Designing an antibody Fv against ribosome-binding factor A

On ribosome-binding factor A from an unclassified Bacillota bacterium, a helical stretch lies beside a few strands. Together they present two arginines, two glutamates, a tyrosine and some accessible backbone, and this is the surface our antibody Fv covers.

The target sequence: MPTYRNDRVRAAMRQEISNMLQRDLKDPRLGFATVTDVRVSGDLQHVQVYVSILGDDASRQQTMQALESARGYIRSEIGRRVQLRLTPEISFAYDDSIERGARILRIISEIQSEEPGAKGDKENEN

The starting Fv: VH: EVQLVESGGGLVQPGGSLRLSCAASGFTLSNYYIHWVRQAPGKGLEWVAATYAKSGVRTYADSVKGRFTISADTSKNTAYLQMNSLRAEDTAVYYCARESKGDGNPFDYWGQGTLVTVSS VL: DIQMTQSPSSLSASVGDRVTITCRASQSIGGQLAWYQQKPGKAPKLLIYSVSNLQSGVPSRFSGSRSGTDFTLTISSLQPEDFATYYCQQSAYGSTFGQGTKVEIK

Nothing here is measured: all structures and outcomes are computed predictions. Numbering runs sequentially along each chain. Binder residues are marked VH or VL, and unmarked ones belong to the target. Each mutant is built from, and compared with, the best design so far, called the parent sequence.

VH Tyr33 hydrogen bonds to Glu68 and Arg71 on the target helix and rests against the arginine. Is the VH Y33E mutant predicted to bind more strongly?

Prediction: No, it appears to bind far more weakly, and no reliable complex emerges. Glutamate might seem a natural partner for Arg71, but it probably sacrifices the ring's reach and packing while bringing negative charge near Glu68.

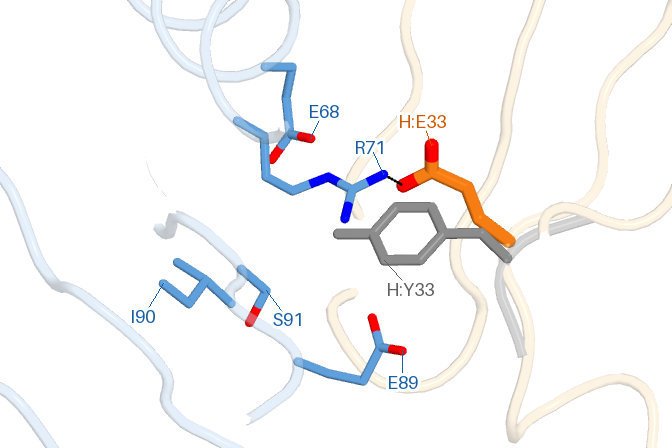
VH Y33E near Glu68 and Arg71, with the old side chain gray, the new one orange and target residues blue. Dashes in these pictures mark polar contacts in a single prediction; a bond that most other predictions lack is treated as absent in the text.

VH Tyr52 lies against target Ser91. VL Gln32 touches Ser76 and hydrogen bonds to the Gly72 backbone, VL Ser91 grazes Gly72 and Tyr73, and VL Tyr93 covers Ala70 and Tyr73. Would the Fv bind better or worse after VH Y52Q with VL Q32L/S91H/Y93R?

Prediction: Much worse, apparently, with no dependable placement on the target. Losing two aromatic rings and a hydrogen-bonding amide could explain it, though no single replacement can be blamed.

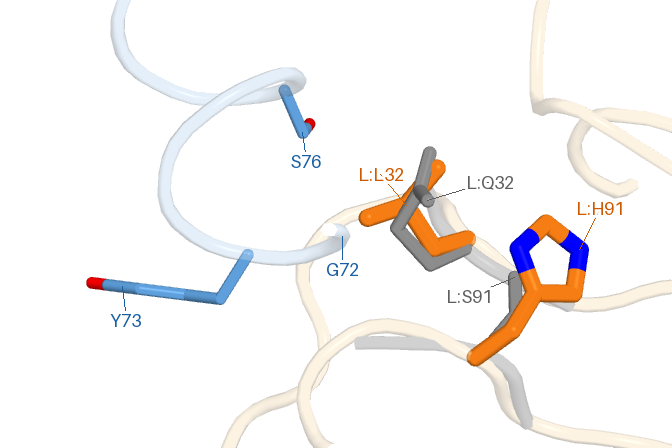
VL Q32L/S91H beside Gly72, Tyr73 and Ser76.

VH Gly102 hydrogen bonds to Arg75 through its backbone. Assume VH G102Y is introduced. Is binding predicted to drop?

Prediction: No, it is predicted to stay level, and the parent sequence is kept. The backbone bond survives and the ring finds no partner, which may be why it matters so little.

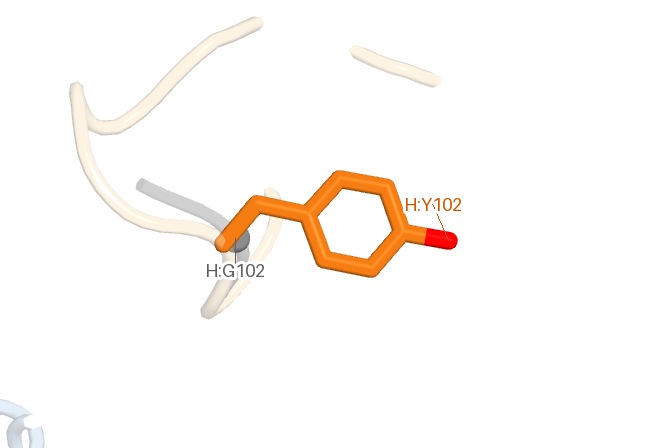
A close view of VH G102Y.

VL Tyr93 sits against Ala70 and Tyr73. How would binding shift if the Fv took on VL Y93K alone?

Prediction: It would likely weaken sharply. The bound arrangement becomes uncertain, suggesting that a flexible, charged chain is a poor substitute for a ring on this largely nonpolar patch.

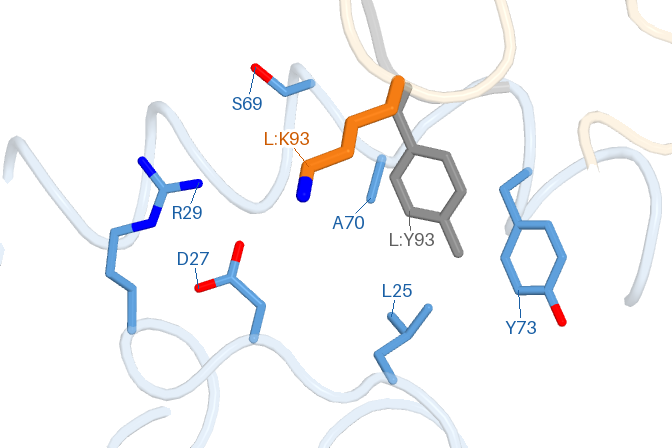
VL Y93K with Leu25, Ala70 and Tyr73.

VH Tyr52 leans on Ser91 in a target strand. Is the VH Y52N mutant predicted to bind more strongly?

Prediction: Yes, it appears to bind more strongly, and it becomes the parent sequence. The asparagine has no lasting target contact. Elsewhere, VH Lys101 settles against Glu89 and VH Glu99 no longer sits near that like charge, although VL Gln32 loses its bond to Gly72. The benefit may therefore be indirect.

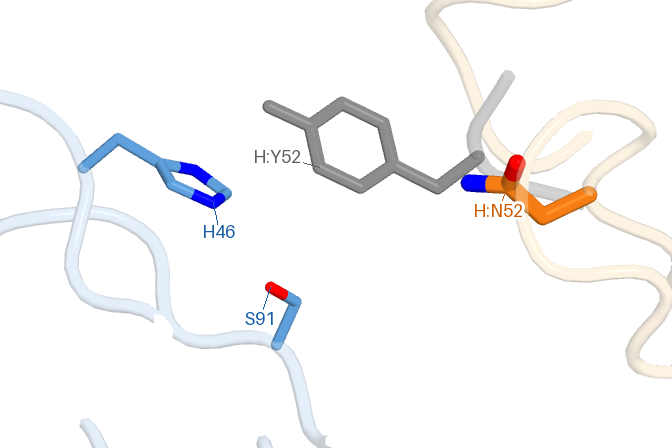
VH Y52N next to His46 and Ser91.

VH Lys101 now touches Glu89 while its backbone bonds to Arg75, and VL Tyr93 still meets Ala70 and Tyr73. VH Ala53 and VH Pro106 have no consistent partners. Would binding be better or worse after VH A53P/K101G/P106D with VL Y93F?

Prediction: Far worse, apparently, with no convincing bound position. Exchanging prolines and adding a glycine could reshape the VH loops, but that cannot be separated from the lost tyrosine hydroxyl.

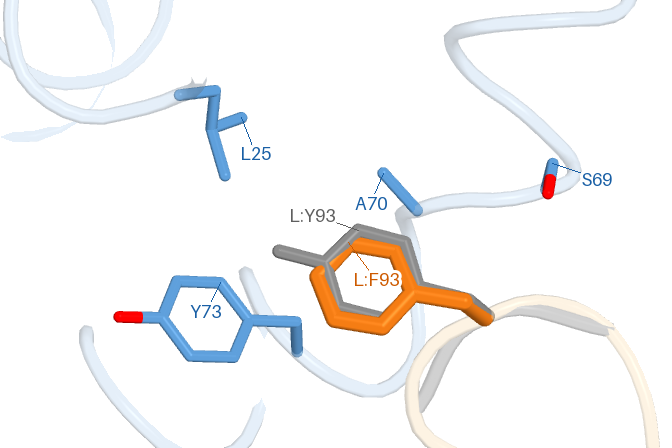
VL Y93F among Leu25, Ser69, Ala70 and Tyr73.

VH Glu99 forms a salt bridge with Arg71, and VH Gly104 brushes Arg75. VL Ala92 rests on Tyr73 and bonds backbone to backbone with Gly72 and Tyr73, as VL Gly94 does with Ser69. Assume VH E99R/G104L and VL A92L/G94N are introduced. Is binding predicted to drop?

Prediction: Yes, it is predicted to drop steeply, and the Fv cannot be placed reliably. An arginine facing Arg71 would turn attraction into repulsion, and the three other enlarged side chains may crowd the helix.

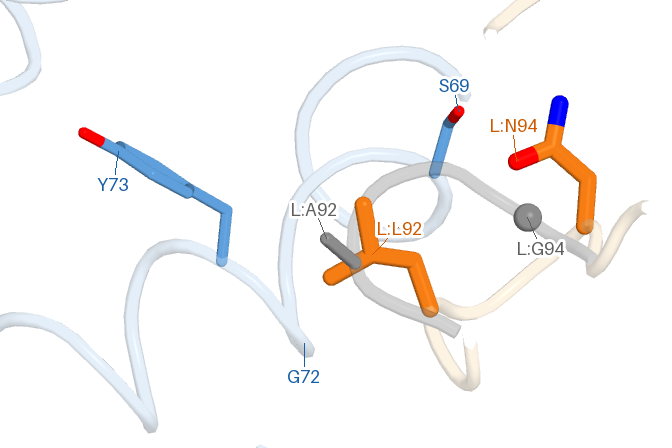
VL A92L/G94N alongside Ser69, Gly72 and Tyr73.

VH Ser55 makes no regular contact with the target. How would binding shift with VH S55Y?

Prediction: It would probably not shift, so the replacement is not kept. The tyrosine hydrogen bonds to His46 and lies against His46 and Ser91, but VH Glu99 is again close to Glu89. That repulsion may offset the new contacts.

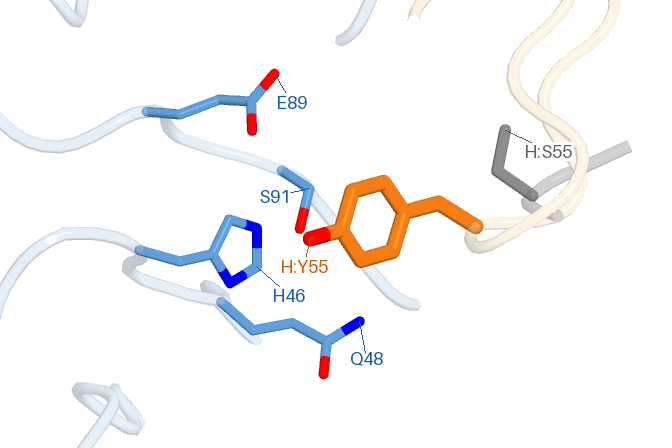
VH S55Y with His46, Gln48, Glu89 and Ser91.

VH Lys101 engages Arg75 and Glu89, and the VL Gly31 backbone bonds to Ser76, while VH Asn31 and VH Ala53 lack stable contacts. Is the mutant combining VH N31S/A53P/K101G with VL G31N predicted to bind more strongly?

Prediction: No, it appears to bind much more weakly. The Fv shifts on the target, none of the four new residues holds a contact, and VL Ala92 loses its backbone bond to Gly72. Altered loop shapes are a plausible cause.

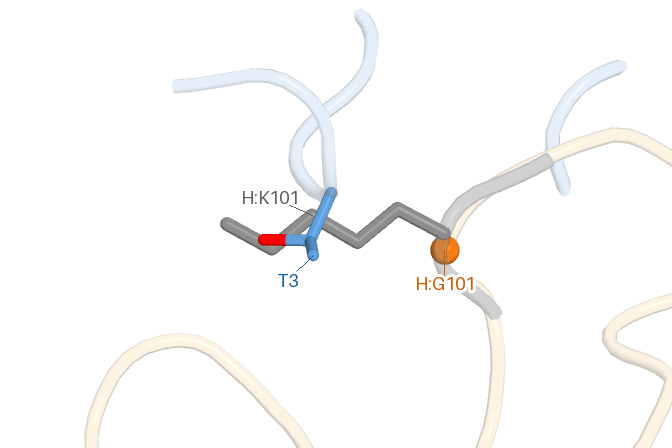
VH K101G shown with target Thr3.

VH Tyr33 holds Glu68 and Arg71, and VL Tyr93 covers Ala70 and Tyr73. VH Asp103 only skims Arg75 and Thr87, as VL Gly30 does Tyr73 and Ser76. Would the Fv bind better or worse after VH Y33Q/D103Y with VL G30Y/Y93F?

Prediction: Much worse, it seems, with no well-defined complex. Removing the VH Tyr33 ring is a reasonable suspect given VH Y33E, although the other replacements may contribute.

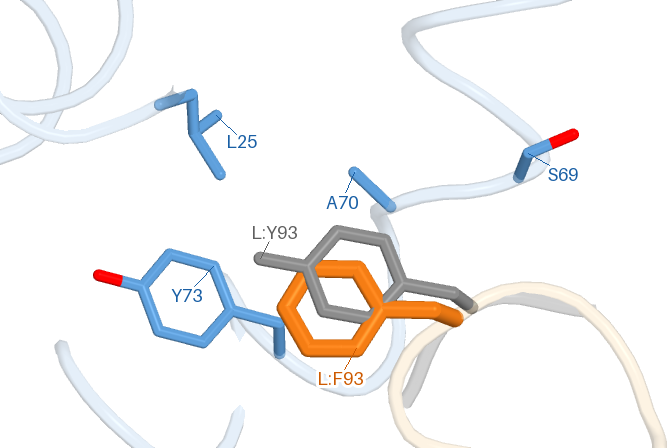
VL Y93F near Leu25, Ala70 and Tyr73.

VH Asn105 hydrogen bonds to Arg75, which VH Asp103 touches lightly, while VL Ala92 and VL Tyr93 both press against Tyr73. Suppose VH D103N/N105Y and VL A92L/Y93G are introduced. Is binding predicted to drop?

Prediction: Yes, a large drop is predicted, and the binding position is unresolved. The mutant probably disturbs two areas at once, removing an amide at Arg75 and a ring at Tyr73.

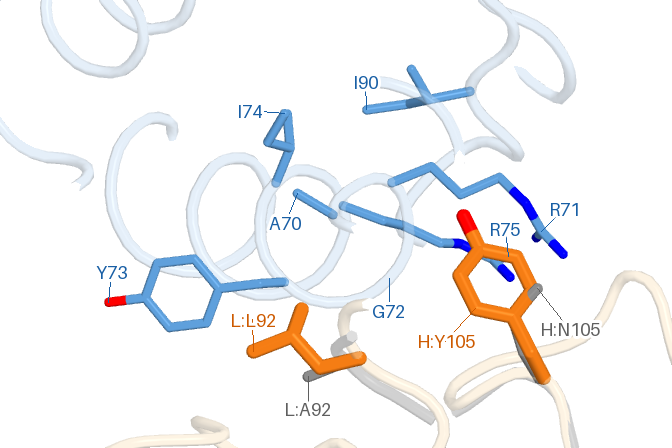
VH N105Y and VL A92L near Arg71, Gly72, Tyr73 and Arg75.

VH Asn52 and VH Ser55 have no persistent partners. VL Gly30 grazes Tyr73 and Ser76, and the VL Gly31 backbone bonds to Ser76. How would binding shift with VH N52Y/S55Y and VL G30V/G31R?

Prediction: It would probably strengthen greatly, and this mutant becomes the parent sequence. The restored VH Tyr52 now lies against His46 and Glu89 and hydrogen bonds to the latter. VH Tyr55 covers His46 and Gln48, and VL Val30 meets Tyr73, while VL Arg31 has no settled contact.

Elsewhere, VH Lys101 gains a salt bridge to Glu89, VH Tyr33 bonds to the Ile90 backbone and VH Thr59 reaches Glu68, though VL Ala92 loses its bond to Gly72. Broader coverage of the strands and Tyr73 likely explains the gain. Since removing VH Tyr52 helps earlier and VH S55Y alone is neutral, these rings seem to depend on their neighbors.

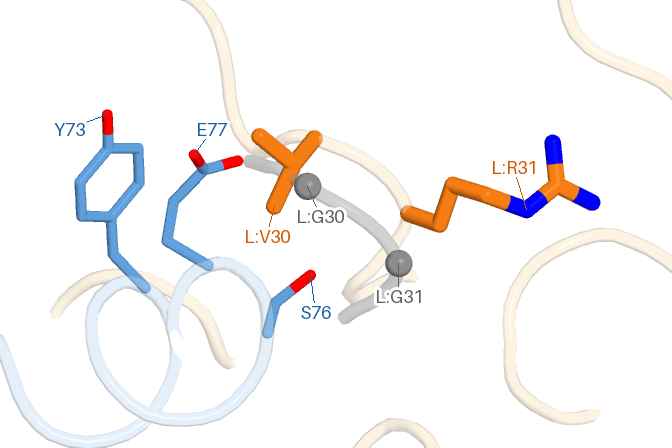
VL G30V/G31R beside Tyr73, Ser76 and Glu77.

VH Tyr55 rests on His46 and Gln48, VH Val57 on Glu68, and VL Gln32 on Gly72 and Ser76, while VH Ala53 has no firm contact. Is the mutant carrying VH A53P/Y55L/V57I and VL Q32D predicted to bind more strongly?

Prediction: No, it appears to bind far more weakly. VH Ile57 keeps the Glu68 contact and VL Asp32 bonds to Ser76, but VH Leu55 scarcely reaches Gln48 and Ser91. VH Tyr52 loses its His46 contact and Glu89 hydrogen bond, and VH Tyr33 its bond to Ile90. A looser hold on the strands seems to outweigh extra packing at Glu68 and Glu77.

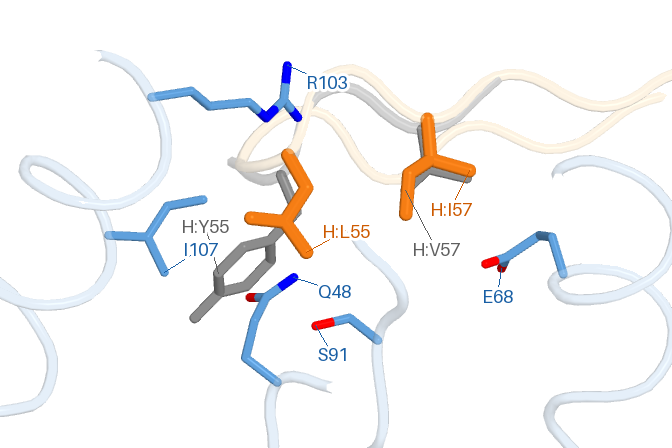
VH Y55L/V57I with Gln48, Glu68 and Ser91.

VH Tyr55 contacts His46 and Gln48, VH Glu99 pairs with Arg71, and the VH Gly102 backbone bonds to Arg75. VL Tyr93 now touches Leu25 as well as Ala70 and Tyr73. Would binding be better or worse after VH Y55F/E99R/G102L with VL Y93L?

Prediction: Far worse, apparently, with no trustworthy complex. The charge reversal at Arg71 and the missing VL ring are likely causes, though neither is isolated here.

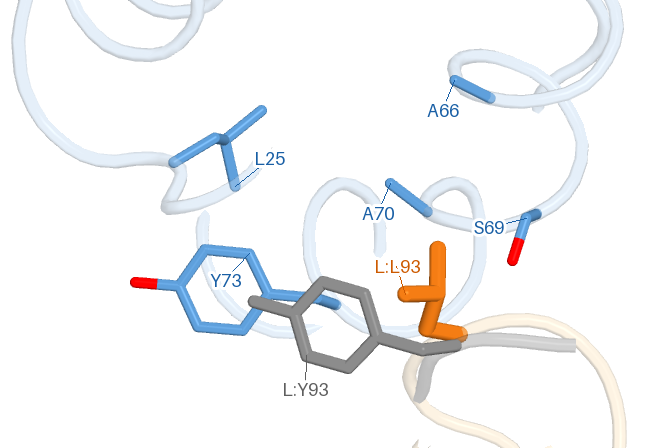
VL Y93L near Leu25, Ala70 and Tyr73.

The best design overall differs from the start by VH S55Y and VL G30V/G31R, with VH position 52 back at tyrosine. It is predicted to bind far more strongly than the starting Fv, through a confidently modelled interface.

Its sequence: VH: EVQLVESGGGLVQPGGSLRLSCAASGFTLSNYYIHWVRQAPGKGLEWVAATYAKYGVRTYADSVKGRFTISADTSKNTAYLQMNSLRAEDTAVYYCARESKGDGNPFDYWGQGTLVTVSS VL: DIQMTQSPSSLSASVGDRVTITCRASQSIVRQLAWYQQKPGKAPKLLIYSVSNLQSGVPSRFSGSRSGTDFTLTISSLQPEDFATYYCQQSAYGSTFGQGTKVEIK

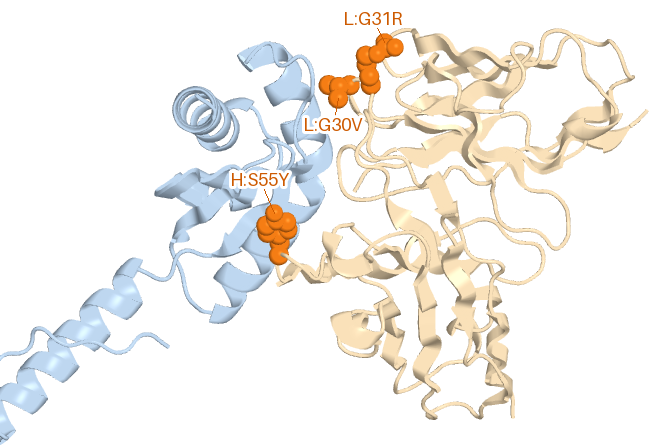
The final complex, with the target pale blue, the binder pale orange and side chains that differ from the start as orange spheres.

On this target, the predictions favor two aromatic anchors on the helix: VH Tyr33 at Glu68 and Arg71, and VL Tyr93 at Leu25, Ala70 and Tyr73. The favored design also matches charges, pairing VH Glu99 with Arg71 and VH Lys101 with Glu89. It holds Arg75 with VH Asn105 and nearby loop backbone, and keeps VL Ala92 and VL Gly94 small where the backbones meet. The large predicted gain comes with tyrosines at VH 52 and 55 over the strands, VL Val30 against Tyr73 and VL Arg31, taken as a set.

The clearest thing to avoid is trading either anchor for a charged residue like those tried. Arginine at VH 99, proline at VH 53, glycine at VH 101 and leucine at VL 92 also look unfavorable, though each is seen only alongside other replacements.